# Mutating a minibinder against phosphoribosylglycinamide formyltransferase

Target, phosphoribosylglycinamide formyltransferase: MKNLGILLSGRGSNFEAIARNVQAGEIPARIAVVISNLPAAPGLARAREMGFDARFIPSKGKEREAYDREVVAALKECQVDIVCLAGFMRVLSPYFVREFPNRILNIHPALLPAFPGMDAQKQALEYGVKLTGCTVHLVDEGVDRGPIVCQAVVPVLDDDTVESLSARILKEEHRIYAEAIRLLVEDRIRVEGRRVIPDQPGGGVAAGARERTVP

Starting binder: MVEELVEEAKELMAKFPDPEKARKVYNALLELVFEVMKYDKDSPEAKMLRKAINAVLDLIEDHPEYFLPGQ

Predicted structure:
């Protein structure tokens, strides 16, 4: 069984969705540890309430790689196989990325490469796109640039606010993040350059395969 | 060019807290992170960039209300 490590800095609604899918058996994995760089992160408190190993590892005043070495050490102690970023405000160092090659997931509330960075939903709304969405990608040394595992399209409605659009995207975030994690846990993908490709020799698309799970 | 990026980040940080500047601060962080990848780890440029990156990260961490997603 694969072990998940969750990193978060805030409320962590994607963490809660992952946890529910793990507890329901939809993700055949264990959440081995939840780590935050902020002691008051609501997601950290929530992780404790749900009975997970929840750790505060302070980042203030630490050199970027030095902090990441502490986090990686905690993840390795808990035998984490796959790292899931769920609203983590720090940018991972190359050291961190090299310790979990093709094993770090992030979710972004836009159809990357469109609208990278902060306030992606607001960027989309102000630009006037009719379709937006969310992207789960592998984390490499770039930001918002790693190979894409899954995407979901979300319509932008004429009367949307940032709040209503964000809520619509968030429902899809919860769904596709669980799908992407399941694909990694079950060893159902491989990475070729920038492309994430299905990898199911002999196990194919037998019962349970999902048509919307796309690399 | 490195000095210019560092000075721009310092200028943005000196005006904080300013919630209208939060996206600009975050974009400055990304530019610094992308730029540092162009230099050898031990170069004077990389050392200067890492110092700026760490300062911006500390600032962002001090103001989670401006930088965390609204979820």
């Amino acid at each position: 069984m694969k072990n998940l490590g969750i990193l978060l800095s805030g409320r962590g609604s994607n963490f809660e969705a992952i946890a529910r899918n793990v507890q329901a058996g939809e993700i055949p994995a264990r959440i081995a540890v939840v780590i935050s760089n902020l002691p008051a992160a609501p997601g950290l408190a929530r992780a404790r309430e749900m009975g997970f190993d929840a750790r505060f590892i302070p980042s203030k005043g630490k050199e970027r790689e030095a902090y990441d070495r502490e986090v990686v050490a905690a993840l390795k102690e808990c035998q984490v196989d796959i790292v899931c970023l769920a609203g983590f405000m720090r940018v991972l160092s190359p050291y961190f990325v090299r310790e979990f090659p093709n094993r770090i997931l992030n979710i972004h509330p836009a159809l990357l490469p469109a609208f990278p960075g902060m306030d992606a939903q607001k960027q989309a709304l102000e630009y006037g796109v009719k379709l937006t969405g969310c992207t789960v990608h592998l984390v490499d040394e770039g930001v918002d640039r790693g190979p894409i595992v899954c995407q979901a399209v979300v319509p932008v409605l004429d009367d949307d606010t940032v709040e209503s659009l964000s809520a619509r995207i968030l429902k899809e975030e919860h769904r596709i993040y669980a799908e992407a994690i399941r694909l990694l846990v079950e060893d159902r993908i491989r990475v070729e350059g920038r492309r994430v490709i299905p990898d199911q020799p002999g196990g194919g698309v037998a019962a349970g395969a999902r048509e919307r799970t796309v690399p | 060019m490195v000095e210019e990026l560092v000075e721009e980040a310092k200028e943005l940080m000196a005006k904080f807290p300013d919630p209208e500047k939060a996206r600009k601060v975050y974009n400055a962080l990304l530019e610094l992170v992308f730029e540092v990848m162009k230099y050898d780890k031990d170069s004077p440029e990389a050392k200067m960039l890492r110092k700026a990156i760490n300062a911006v990260l500390d600032l962002i961490e001090d103001h989670p209300e401006y930088f965390l997603p609204g979820q």

Every structure and binding effect described here is inferred by computation, not measured.

## Variant 1: R23F and F67Y

Binder R23, in helix 2, forms a salt bridge with target D119 and lies near the like-charged K122. Binder F67, in helix 4, rests against target M118. What do R23F and F67Y do together?

Prediction: Modelled affinity falls sharply, and no reliable binding arrangement emerges. Either the lost salt bridge or the added hydroxyl could be responsible. The starting binder remains the working design.

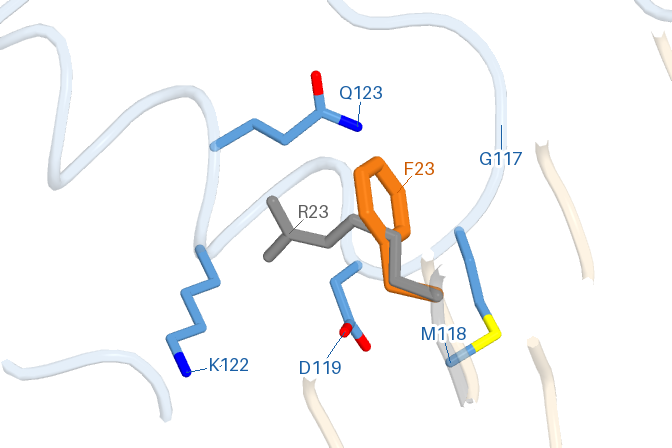
R23F overlaid on the earlier pose, with the old side chain gray, the new one orange, and target residues including D119 and K122 blue. Throughout, dashed lines are the polar contacts of just the one model drawn; the description keeps to bonds found in a majority of the models.

## Variant 2: Y66F and L68W

In binder helix 4, Y66 grazes target M118, while L68 nestles against target S9, G10 and M89. How does Y66F with L68W fare?

Prediction: The pair underperforms in silico and is dropped. The binder cannot be placed with confidence, so crowding by the large tryptophan is only a possible explanation.

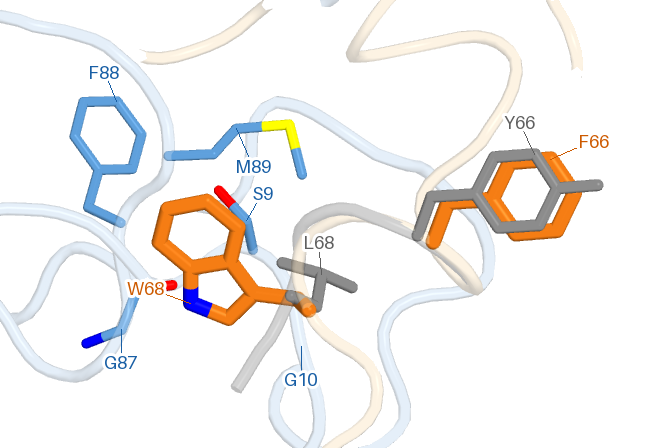
L68W and Y66F with target S9, G10, G87, F88 and M89.

## Variant 3: L68F

What if L68F alone puts an aromatic ring where the binder's leucine meets target S9, G10 and M89?

Prediction: This variant is less likely to bind, by the model. F68 keeps target M89 but loses S9 and G10, while binder A22 and I60 gain contact with target M118 and M89, respectively. A flat ring may fit this loop less well than branched leucine, which stays.

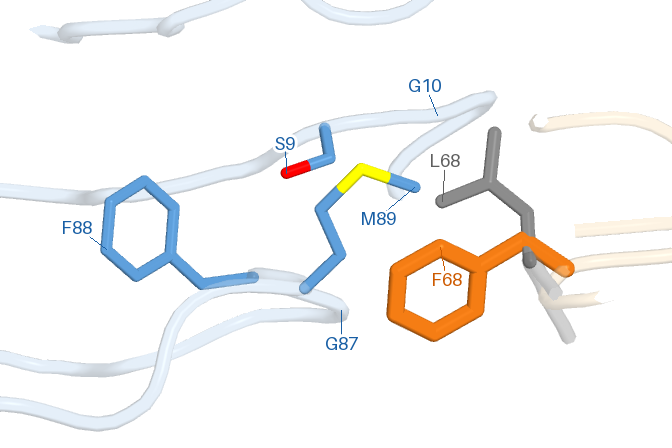
L68F with target S9, G10 and M89.

## Variant 4: E61D and Q71L

Binder E61, in helix 3, hydrogen-bonds to target S59 and the K60 backbone. The binder's last residue, Q71, hydrogen-bonds to target S13 and touches L170. What follows from E61D with Q71L?

Prediction: The combination is predicted to be strongly deleterious and is discarded. With no dependable pose, the effect of shortening the acid cannot be separated from that of removing the amide.

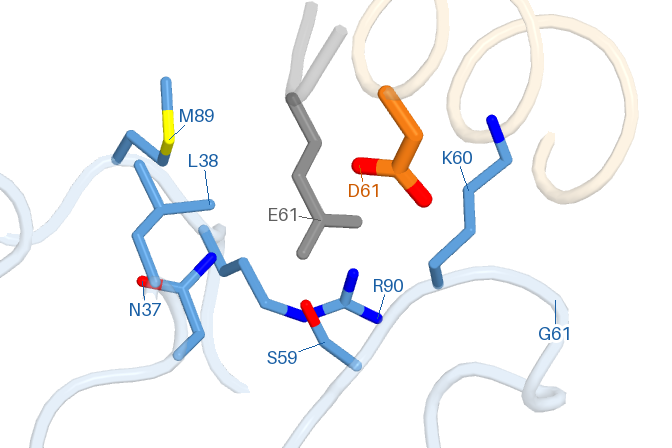
E61D overlaid on the earlier pose, with target N37, S59, K60 and R90.

## Variant 5: N54L and L68A

Binder N54, in helix 3, touches target E63 and hydrogen-bonds to the R64 backbone. Binder L68 contacts target S9, G10 and M89. How do N54L and L68A compare with the working design?

Prediction: They are far inferior by the score, yield no trustworthy complex, and are not kept. Leucine cannot make asparagine's side-chain hydrogen bond, and alanine fills less space than leucine, so either could contribute.

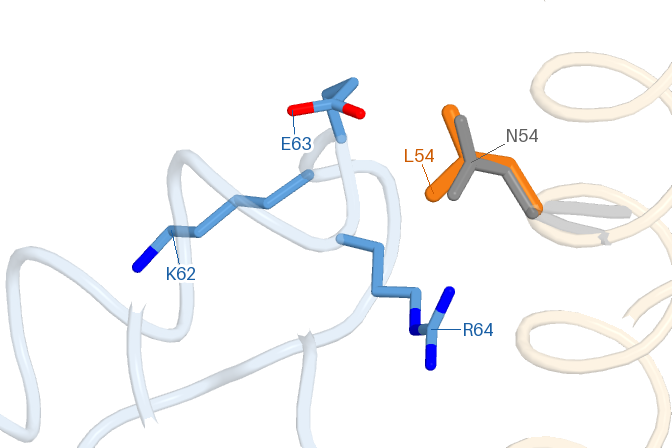
N54L overlaid on the earlier pose, with target K62, E63 and R64.

## Variant 6: L57H

Binder L57, in helix 3, lies against target R64 and R90. What does L57H do?

Prediction: Computed affinity rises greatly. H57 keeps both arginine contacts, reaches target V91, and hydrogen-bonds to R90 and the V91 backbone. Binder L29 also gains contact with target V91, and binder I60 with target M89. Histidine probably suits this site because its ring can pack while its nitrogens engage polar groups that leucine cannot. This becomes the working design.

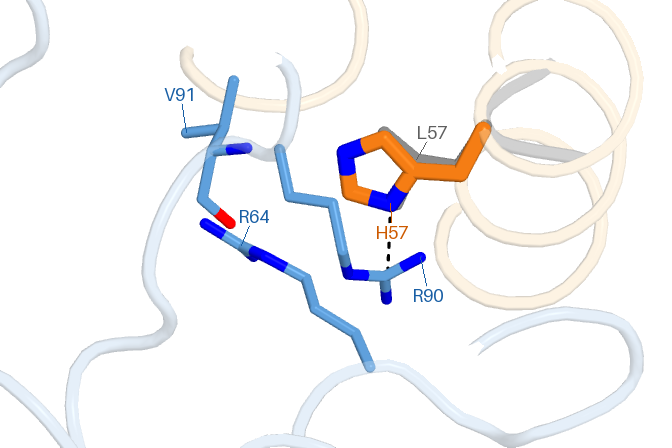
L57H with target R64, R90 and V91.

## Variant 7: L30A

Binder L30, in helix 2, sits against target V143. What happens when L30A shortens it?

Prediction: By the model, the binder is much less likely to bind, and its placement becomes uncertain. Alanine is probably too short to maintain the hydrophobic contact with the valine. L30 stays.

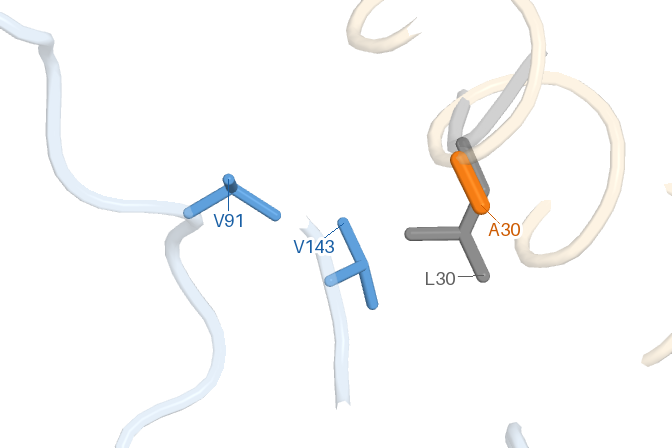
L30A with target V91 and V143.

## Variant 8: D58Y

Binder D58, in helix 3, touches target K60 and hydrogen-bonds to the G61 backbone. How does D58Y fare?

Prediction: It underperforms badly in silico and is set aside. Y58 lies against target G61 and K62 without the backbone hydrogen bond, and binder H57 loses its bonds to target R90 and V91. New packing by binder I53 and P64 apparently cannot offset the disturbed polar network.

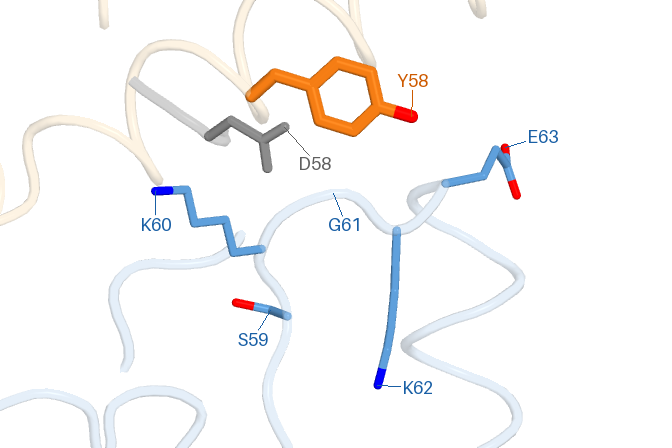
D58Y with target K60, G61 and K62.

## Variant 9: L68N

Binder L68 offers a nonpolar side chain to target S9, G10 and M89. What is the effect of L68N, a polar replacement of similar size?

Prediction: Expected affinity falls steeply. N68 touches target M89 and hydrogen-bonds to the G87 backbone, but leaves S9 and G10. Phenylalanine loses those same contacts, suggesting that leucine's fit against this loop matters more than a new hydrogen bond. L68 is retained.

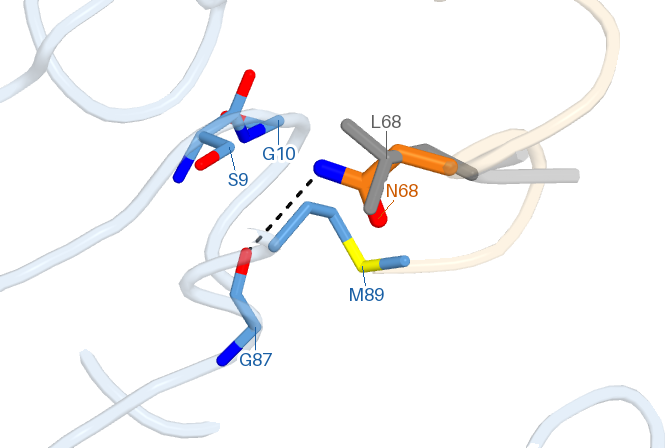
L68N with target S9, G10, G87 and M89.

## Variant 10: A22L and L30E

In binder helix 2, A22 only brushes target M118, and L30 contacts target V143. What comes of A22L with L30E?

Prediction: The pair is far inferior by the score, with no convincing pose, and is dropped. A charge beside the target's valine is plausibly costly, consistent with L30A, although the extra bulk at position 22 may also matter.

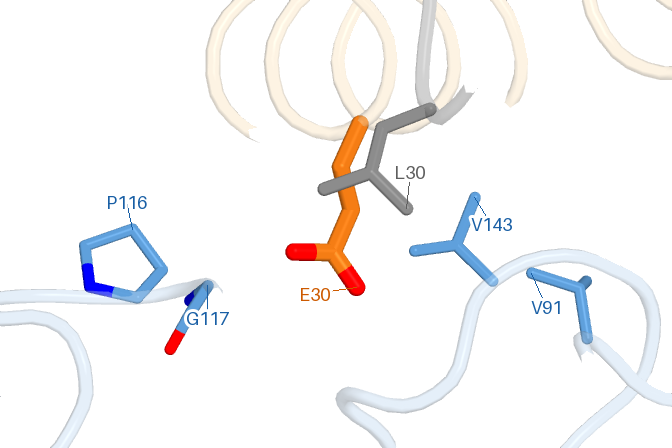
L30E with target V91, P116, G117 and V143.

## Variant 11: I60R

Binder I60, in helix 3, leans on target M89. How does the longer, charged side chain of I60R perform?

Prediction: The mutation is predicted to be highly deleterious. R60 contacts target M89 and M118 and hydrogen-bonds to the M89 backbone, but the binder shifts. Binder E20 gains a salt bridge with target K122, while binder Y26 and L29 lose target G117 and V91, respectively. Accommodating arginine seems to pull helix 2 from its seat. I60 stays.

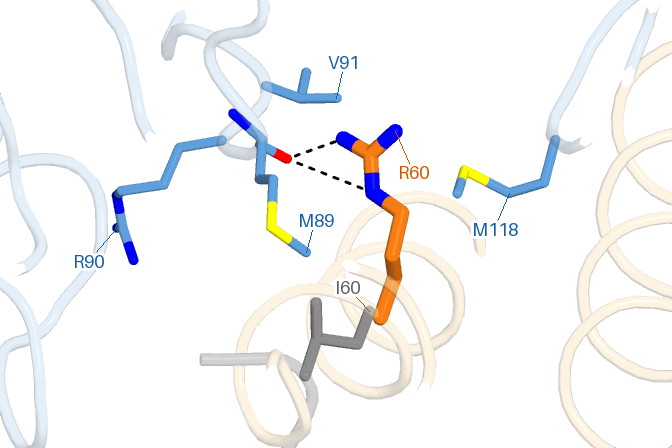
I60R with target M89, R90, V91 and M118.

## Variant 12: F34D

Binder F34, in helix 2, rests on target R145. What happens when F34D trades the ring for an acid?

Prediction: The change is predicted to be roughly neutral. D34 forms a salt bridge with target R145, which may about repay the lost aromatic packing. The working design keeps F34.

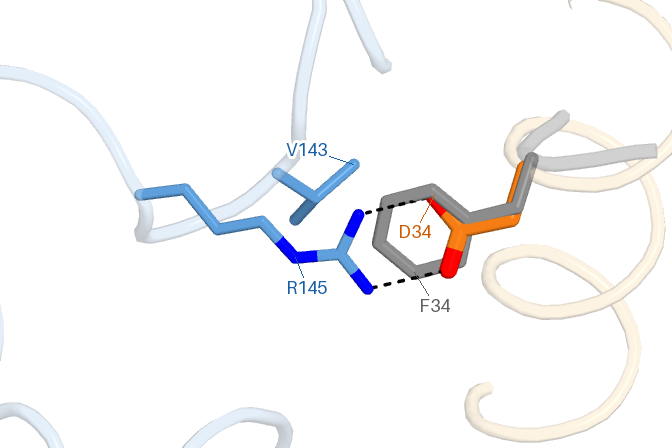
F34D with target V143 and R145.

## Variant 13: D18S and Q71L

Binder D18, in a loop, has no lasting target contact. In the working design, Q71 only skims target R11 and G12. What do D18S and Q71L do together?

Prediction: This variant outperforms the working design in silico and replaces it. S18 still has no steady partner, while L71 settles against target M89 and M118, and binder V33 loses contact with target R64. Leucine meeting these methionines is a plausible hydrophobic gain, but neither mutation is tested alone, so the credit cannot be assigned.

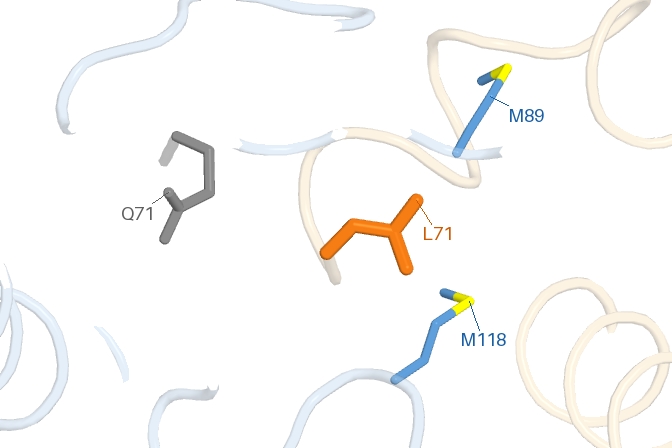
Q71L with target M89 and M118, the old binder overlaid on the new pose.

## Variant 14: L5I and M48R

Binder L5, in helix 1, and M48, in helix 3, have no persistent contact with the target. What is the effect of L5I with M48R?

Prediction: Modelled affinity falls, and neither mutation is kept. The new residues make no steady target contacts either, so the interface does not explain the result.

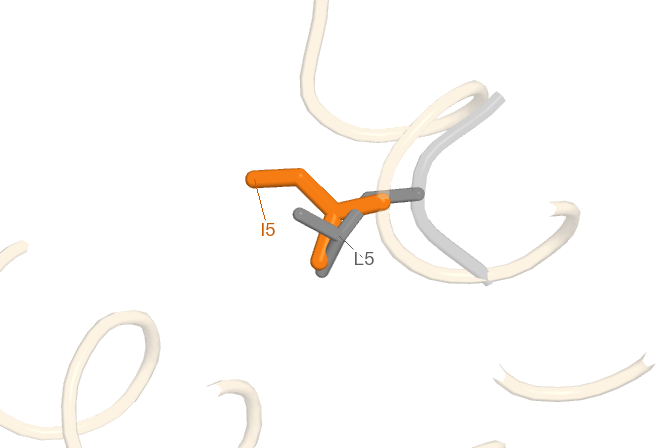
L5I, with no target residue near enough to draw.

## Variant 15: E61D and P64S

Binder E61 now hydrogen-bonds to target N37 and S59, lies along M89 and R90, and forms a salt bridge with R90. Binder P64, in helix 4, grazes target L38 and M89. How does E61D with P64S fare?

Prediction: Binding is much less likely, by the model, and the pair is rejected. D61 keeps the hydrogen bonds and salt bridge but packs against target L38 instead of M89 and R90, while S64 just brushes L38. Both variants containing E61D fare poorly, hinting that glutamate's length matters, but neither isolates it. Losing proline's rigidity could also contribute.

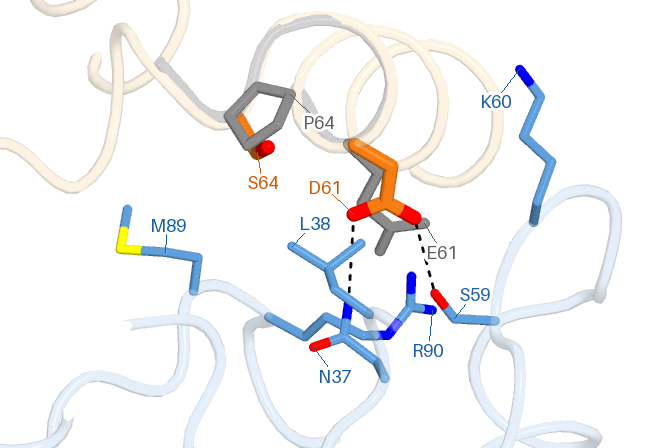
E61D and P64S with target N37, L38, S59, M89 and R90.

## Variant 16: F34D and N54D

Binder F34 contacts target R145, while binder N54 touches target E63 and hydrogen-bonds to the R64 backbone. What follows when F34D and N54D make both acidic?

Prediction: The variant is far inferior by the score and is not adopted. D34 touches target V143 and R145 and bonds to the V143 backbone, while D54 meets target R64 without the hydrogen bond. The pose shifts, taking binder L29 and V33 off target V91. Since F34D alone is about neutral in an earlier working design, suspicion falls on N54D or the combination, perhaps through repulsion from target E63.

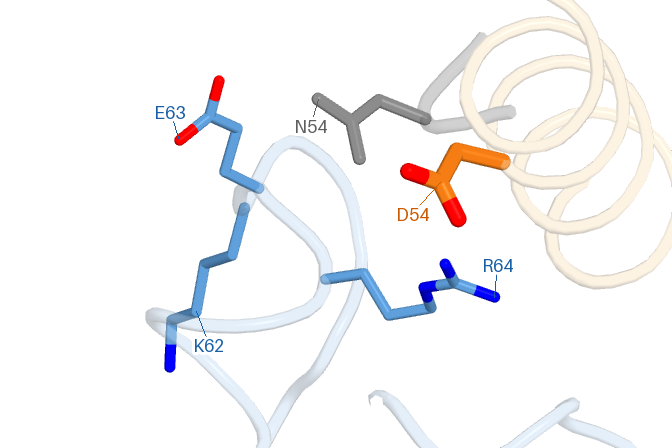
N54D with target K62, E63 and R64.

## The final design: D18S, L57H and Q71L

The best design is variant 13. It is far superior to the start by the score, and its interface is predicted with confidence.

Final binder: MVEELVEEAKELMAKFPSPEKARKVYNALLELVFEVMKYDKDSPEAKMLRKAINAVHDLIEDHPEYFLPGL

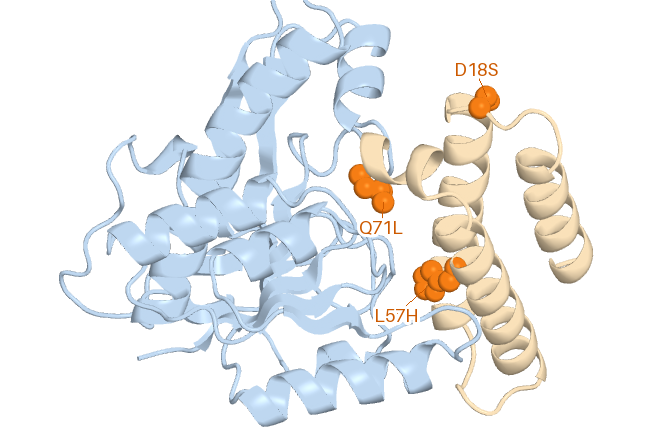
The final complex, with the target pale blue, the binder pale orange, and side chains that differ from the start as orange spheres.

## What this target wants from a binder

The predictions favor precise polar contacts from binder helix 3. Histidine at 57 has the clearest support, combining packing with hydrogen bonds to target R90 and V91. Aspartate at 58 bonds to the target's G61 backbone and seems to preserve the histidine's bonds. Asparagine at 54 and glutamate at 61 also appear preferred, though that evidence comes from paired mutations.

Around these, the predictions favor well-fitted aliphatic side chains: binder L30 against target V143, binder I60 against target M89, and binder L68 against target S9, G10 and M89. Leucine at 71 may help by covering target M89 and M118. Binder position 34, facing target R145, tolerates phenylalanine or, as a lone change, aspartate.

The changes to avoid, by the model, are trimming L30, placing a bulky ring at 58 or 68, and putting arginine at 60 or asparagine at 68. New hydrogen bonds do not appear to pay when they displace existing packing or move the binder off its pose.